Mutating a minibinder against a Mesonia PrcB family protein

The target is the protease complex subunit PrcB family protein from Mesonia.

Target sequence: MKAALGIFILAFSLISCNTMQRTHITQDSLALVGAGNLYGNGEENLEPNTTVIRQSSEWEQIKRKMDAINATTSSFKGLPVNFENEMVLAIISDIKTTGGYAIDVLGVEEKDEEIIINYTMHRPEGVASTVMTQPYYVAKLPKRDKPVRFVKQK

Starting minibinder sequence: DDDDIDESAPEYRAFMIYIKQALRRIARGEATIDELIEDLEKLKRNPDYRVYVRAQLRLLRRLQ

Structure prediction before any mutation:
Amino acid sequence: MKAALGIFILAFSLISCNTMQRTHITQDSLALVGAGNLYGNGEENLEPNTTVIRQSSEWEQIKRKMDAINATTSSFKGLPVNFENEMVLAIISDIKTTGGYAIDVLGVEEKDEEIIINYTMHRPEGVASTVMTQPYYVAKLPKRDKPVRFVKQK
Amino acid sequence: DDDDIDESAPEYRAFMIYIKQALRRIARGEATIDELIEDLEKLKRNPDYRVYVRAQLRLLRRLQ
Repeated sequence: MKAALGIFILAFSLISCNTMQRTHITQDSLALVGAGNLYGNGEENLEPNTTVIRQSSEWEQIKRKMDAINATTSSFKGLPVNFENEMVLAIISDIKTTGGYAIDVLGVEEKDEEIIINYTMHRPEGVASTVMTQPYYVAKLPKRDKPVRFVKQK
Repeated sequence: DDDDIDESAPEYRAFMIYIKQALRRIARGEATIDELIEDLEKLKRNPDYRVYVRAQLRLLRRLQ
């Protein structure tokens, strides 16, 4: 009787572990940290890139670069980032010759093998100032070990 | 035109950063020379960049 009960409890525990899954990442899982334009005329030395940041040291380095000319990250929200449970995505655009460009994330899809981030670039409407800007979009998501693929939409 | 390029100016550094990125996009097939010319014609309206833009446009138009 006692041995049969112990086996049943162990089997029930294994079944529970198999059926428990993490909450699926969706668009609603994305927490905006900051989006806008860098105004340092490229002197921040940020190459155009899409990246996922899973370590505090990389996060502090990108924030230092973003703050190299202007206090860009002073407006960031959702700080500090907890890298035990969270990761950061960063979209850094090439330099534009006007203001009014903005990066927008259209969708987030978590699949078995990857996470897909669909994004676009909104162009300025009408007459825009002729200034050099570098659009950026920074957000955080629940931590996942799978690769992230950034897909730019037309 | 070419004699007035001040390579110590902050605007020269900014322009060179921008143009390197633009040319890399063209080399990767992500943009065209015609698109770059359009953007440069707009940037030429800013007097802080005009001399650098003119020099670059002369070069690019020879490739047309």

All structures and outcomes here are computed, with each effect based on a score for the predicted interface, and none has been confirmed by experiment.

1. Q: How does the starting binder respond to R13->K, L43->M, N46->R and Y49->V?
A: Computed binding goes down sharply, so the starting design is the current lead. In it, R13 forms a salt bridge with target E43, L43 rests on target T97 and M132, N46 hydrogen-bonds to the backbone of target T130, and Y49 lies against target M132. The mutant cannot be placed reliably on the target, so its own contacts are unknown.

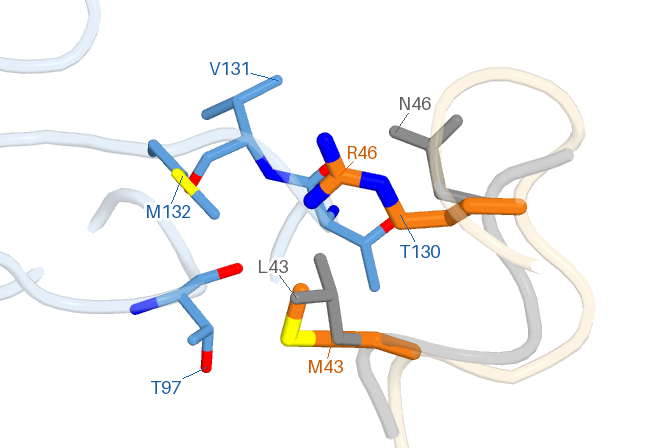
Binder mutations N46->R and L43->M, overlaid on the earlier pose, with old side chains gray, new ones orange and target T97, T130, V131 and M132 blue. The close-ups each come from a single predicted structure, whose polar contacts are dashed; the text goes by what most predictions agree on, which may be fewer bonds.

2. Q: What follows from R13->Y, A14->R and I17->V, all in the binder's first helix?
A: This design is inferior by the score. In the current lead, these positions meet target E43, N41 and G42 respectively, a short stretch of loop. No dependable new arrangement emerges, but tyrosine lacks the charge to pair with glutamate, and valine may be too short to cover the glycine.

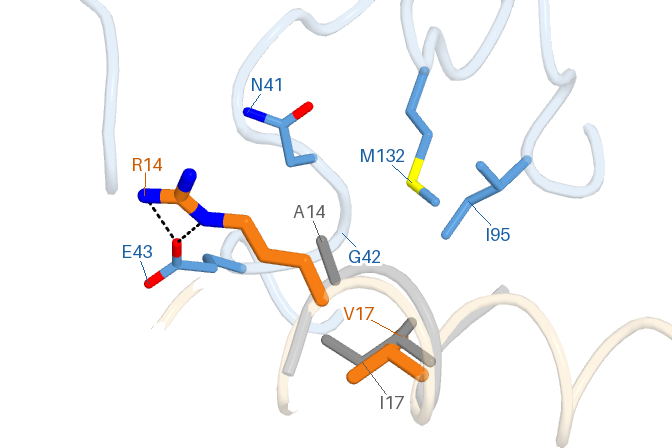
Binder mutations A14->R and I17->V, with target N41, G42, E43, I95 and M132.

3. Q: How does a binder with A14->M, I17->M, Q21->E and L43->F compare?
A: Its computed binding goes down. The current lead's Q21 sits against target P48 and I95 and hydrogen-bonds to the latter's backbone. Glutamate has a similar shape but carries a charge and lacks the amide hydrogen donor, which could spoil that bond. With the mutant's placement uncertain, none of the four mutations can be singled out.

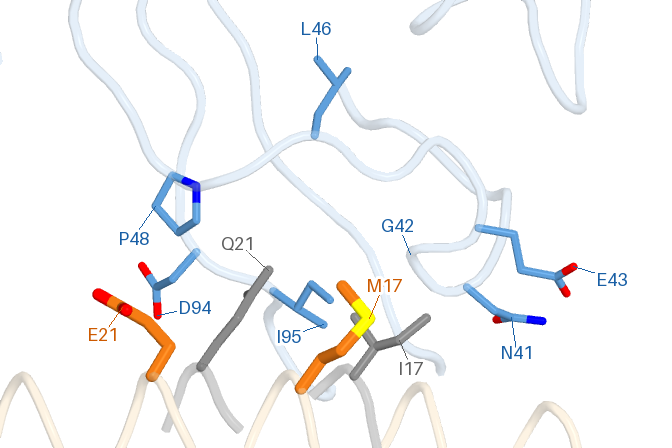
Binder mutations Q21->E and I17->M, with target residues including G42, P48 and I95.

4. Q: What do I17->S in the binder's first helix and N46->A and Y49->K in its loop do?
A: They make the design far inferior by the score. Serine and lysine replace groups that covered target G42 and M132, and an alanine side chain cannot hydrogen-bond to target T130. The prediction settles on no clear complex, perhaps because two separate parts of the interface are weakened at once.

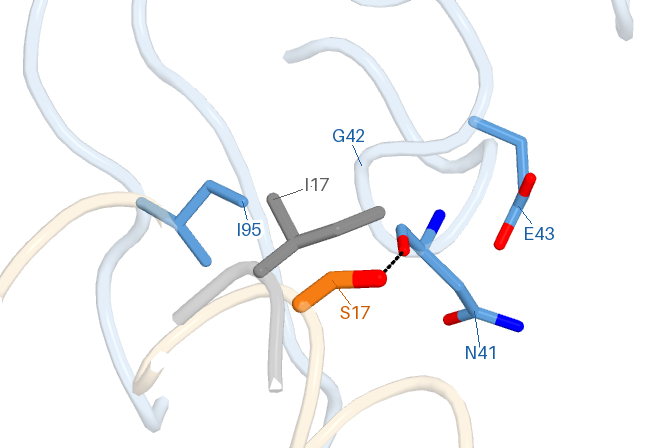
Binder mutation I17->S, with target N41, G42, E43 and I95.

5. Q: Suppose the binder takes R13->Y, K42->R, L43->V and N46->F. What happens?
A: Computed binding goes down steeply. In the current lead, K42 on the second helix only grazes target T130, while the other three residues make firmer contacts. The new geometry is unresolved, but losing the charge facing target E43 and the amide facing target T130 is a plausible cost, as is the shorter reach toward target T97 and M132.

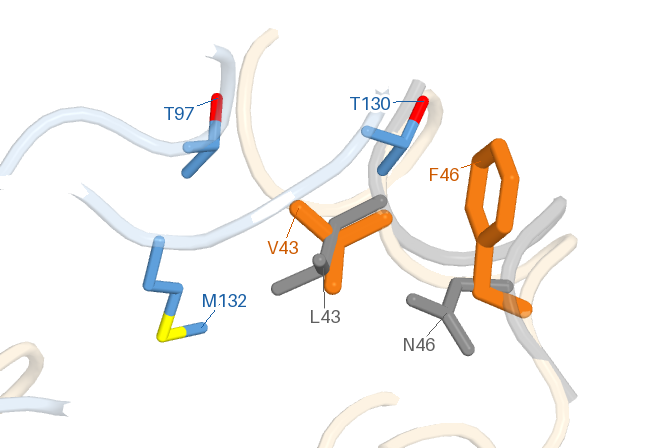
Binder mutations N46->F and L43->V, with target T97, T130 and M132.

6. Q: Where do R13->Y, R25->L and K42->L leave the binder?
A: By the score, it is far inferior. All three mutations remove a positive charge, and in the current lead R13 and R25 meet the acidic target residues E43 and D94. A poorer charge match is a reasonable inference, though there is no trustworthy model of the new complex to check it against.

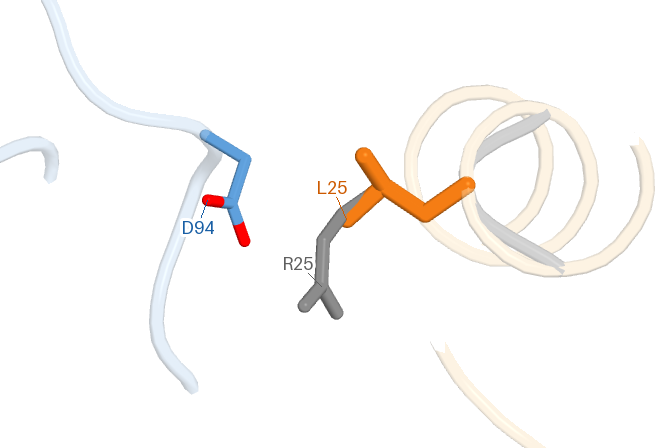
Binder mutation R25->L, overlaid on the earlier pose, with target D94.

7. Q: What is the effect on the binder of R13->I, R25->L and L43->F?
A: Computed binding goes down by a wide margin. As in design 6, uncharged residues replace the arginines facing target E43 and D94, and no reliable binding position is found. That design falls far with binder L43 intact, so this result need not count against phenylalanine.

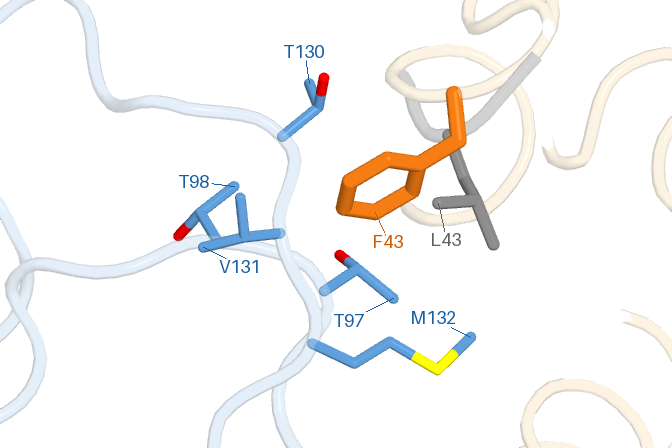
Binder mutation L43->F, overlaid on the earlier pose, with target T97, T98, T130, V131 and M132.

8. Q: How does the binder fare with A14->R, Y18->F, Q21->R and K42->Y?
A: The design is greatly inferior by the score. The current lead's Y18, on the first helix, lies across target I95, T97 and M132, and its Q21 also holds target I95. Phenylalanine keeps the ring without the hydroxyl, while arginine replaces a neutral amide with a longer, charged group. Either could disturb this patch, but the uncertain structure leaves all four mutations in question.

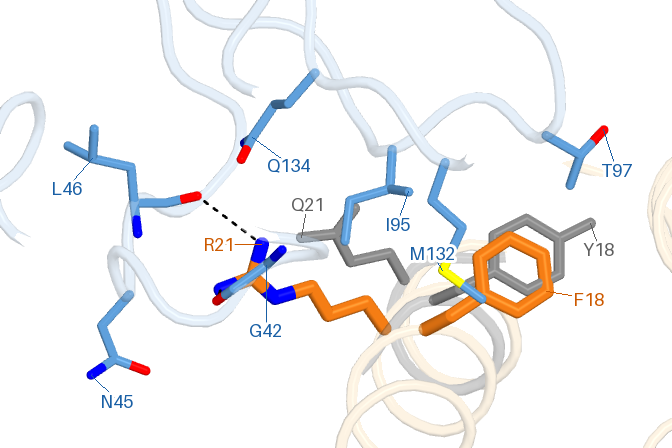
Binder mutations Q21->R and Y18->F, with target residues including I95, T97 and M132.

9. Q: What comes of giving the binder Q21->H, R24->K, D39->G and L43->V?
A: Computed binding goes down a long way. In the current lead, R24 on the first helix forms a salt bridge with target E47, and D39 on the second just brushes target T97. The mutant's contacts cannot be read with confidence. Lysine keeps the charge, but histidine may miss the backbone bond to target I95, and glycine and valine may loosen the second helix.

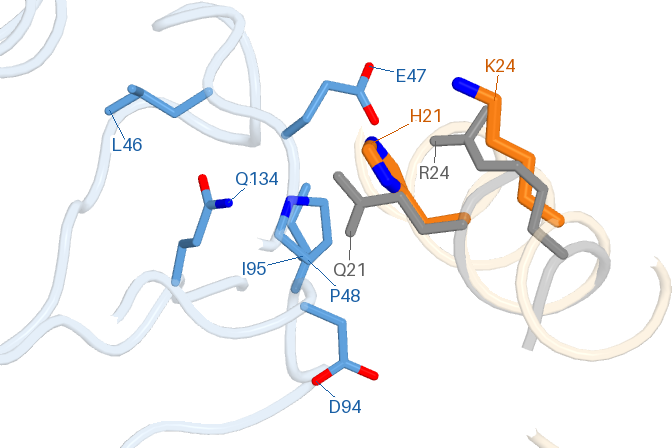
Binder mutations Q21->H and R24->K, with target residues including E47, P48 and I95.

10. Q: How do R13->H, I17->Q, R24->Y and L43->Y affect the binder?
A: The result is far inferior by the score. The arginines that paired with target E43 and E47 are both gone, and polar groups arrive where nonpolar side chains met target G42, T97 and M132. The missing salt bridges may explain much of the loss, although the model offers no firm placement.

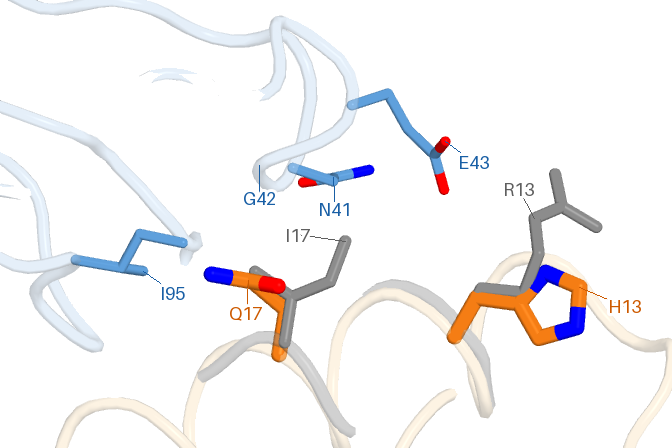
Binder mutations I17->Q and R13->H, overlaid on the earlier pose, with target N41, G42, E43 and I95.

11. Q: What if the binder's first helix carries I17->Y, Y18->V, Q21->K and R25->K?
A: Computed binding goes down heavily. The original residues form a surface touching target G42, P48, D94, I95, T97 and M132. How their replacements sit is unclear, but valine probably cannot span what binder Y18 covers, and a tyrosine one position earlier would point in a different direction from the helix.

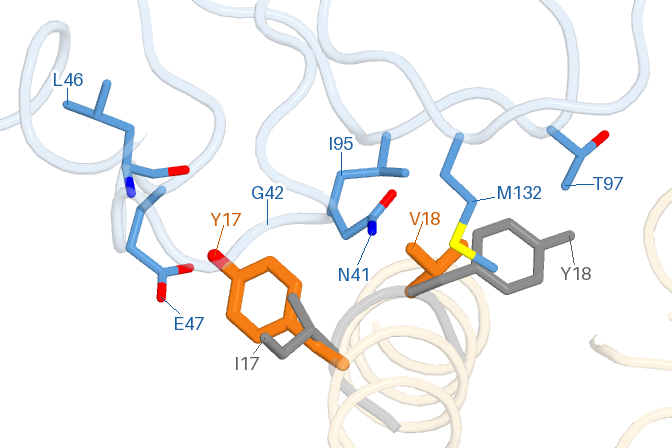
Binder mutations Y18->V and I17->Y, overlaid on the earlier pose, with target residues including G42, I95, T97 and M132.

12. Q: What do A14->S, I17->K, R24->E and R25->E mean for the binder?
A: The score marks this design as inferior. Glutamates replace the arginines beside target E47 and D94, which would be expected to cause repulsion, though no dependable complex shows it. The original contacts do not explain why these charge reversals cost less than several milder-looking combinations.

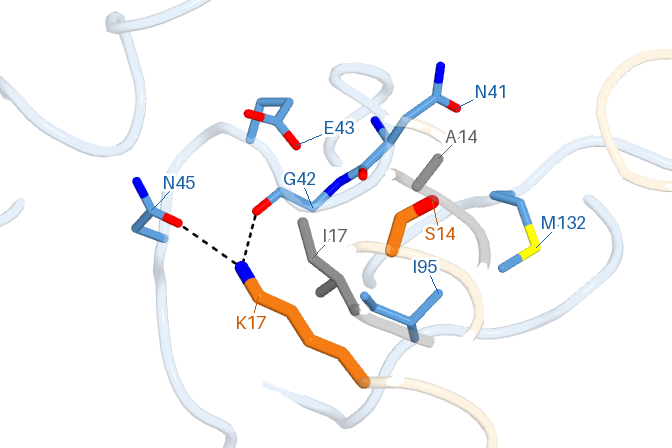
Binder mutations I17->K and A14->S, with target residues including N41, G42 and E43.

13. Q: How does a binder bearing R13->L, Q21->L and Y49->I perform?
A: Computed binding goes down markedly. Leucine side chains can supply neither the salt bridge to target E43 nor the hydrogen bond to target I95, and isoleucine offers target M132 no aromatic face. The binding geometry is left in doubt, but aliphatic surface appears to be a poor substitute for this set of interactions.

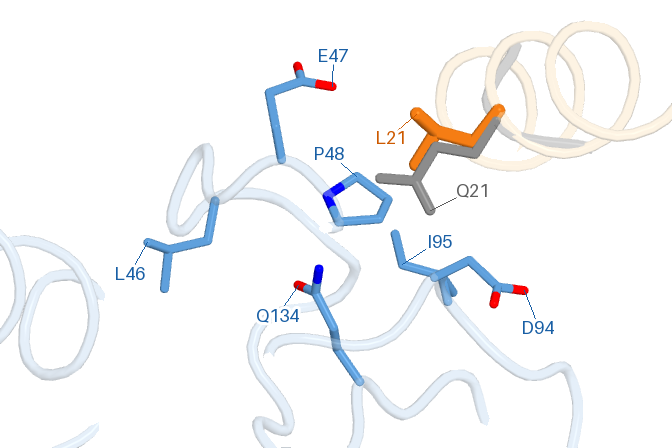
Binder mutation Q21->L, overlaid on the earlier pose, with target residues including P48, D94 and I95.

14. Q: What results from binder mutations A14->L, Y18->M, Q21->L and R24->N?
A: This design is much inferior by the score. It gives up the ring over target I95, T97 and M132, the amide bonded to target I95, and the charge paired with target E47. Any of these losses could matter, and the predicted complex is too uncertain to tell them apart.

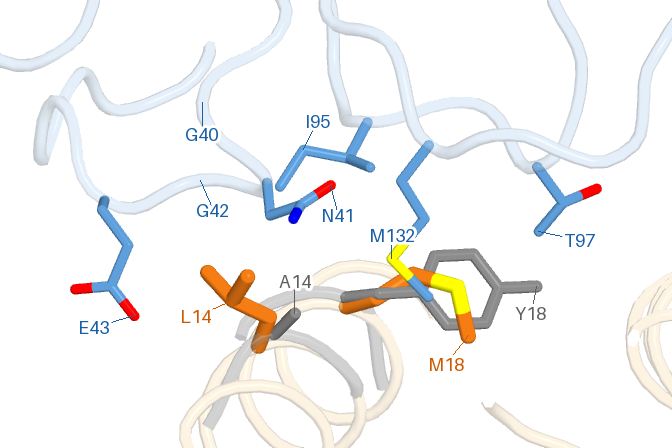
Binder mutations A14->L and Y18->M, overlaid on the earlier pose, with target residues including N41, I95, T97 and M132.

15. Q: How does the binder respond to A14->H, L43->F, V51->P and V53->A?
A: Computed binding goes up sharply, and all four mutations pass into the current lead. Where binder A14 touched only target N41, H14 lies against target N41, E43 and M132 and hydrogen-bonds to that glutamate. Binder F43 keeps leucine's contacts with target T97 and M132 and also reaches target T130. The two rings plausibly fill out the interface, with histidine suiting its partly polar surroundings. Binder positions 51 and 53, in the third helix, make no consistent target contact before or after, but may affect the fold. No mutation can take sole credit, and L43->F also appears in the inferior designs 3 and 7.

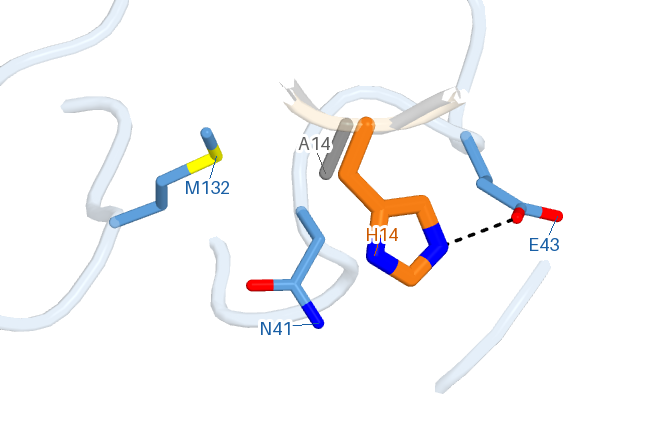
Binder mutation A14->H, with target N41, E43 and M132.

16. Q: What happens when the current lead takes D3->A, A9->S and L36->Q?
A: The design is superior by the score and becomes the current lead. Binder positions 3 and 9 lie in the opening loop and 36 in the second helix, and none holds a lasting contact with the target before or after. Elsewhere, binder K42 no longer sits close to the similarly charged target R123. That may ease repulsion, but the mutated residues' own contacts do not explain the gain.

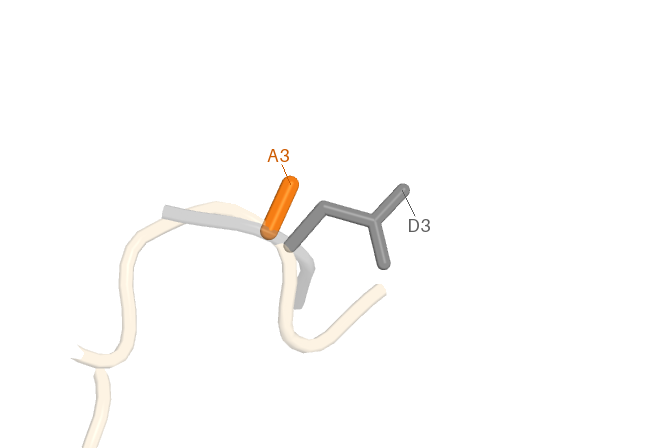
Binder mutation D3->A, with no target residue near enough to be drawn.

The best design overall is design 16, far superior to the start by the score. It carries D3->A, A9->S, A14->H, L36->Q, L43->F, V51->P and V53->A, and its interface is predicted with confidence.

Final sequence: DDADIDESSPEYRHFMIYIKQALRRIARGEATIDEQIEDLEKFKRNPDYRPYARAQLRLLRRLQ

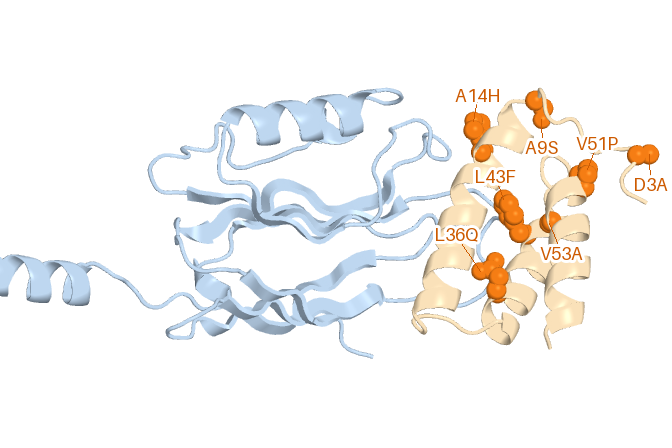
The whole final complex, with the target pale blue, the binder pale orange and side chains that differ from the start as orange spheres.

Against this mostly loop-built site, the predictions favor a binder with aromatic packing flanked by polar contacts. Binder Y18, F43 and Y49 gather around target M132, with Y18 also covering target I95 and T97, and F43 reaching target T97 and T130. The favored design has a hydrogen-bonding ring, H14, beside target N41 and E43, and a nonpolar I17 over target G42. Its amides Q21 and N46 bond to the target backbone at I95 and T130. Its positive R13, R24 and R25 form salt bridges with target E43, E47 and D94, although R25 also lies near the positive target K96.

The predictions disfavor combinations that remove or reverse those charges, replace the two amides, or strip the rings from binder positions 18 and 49. Because every design changes several residues together, these preferences are better supported as a pattern than as rules for any single position.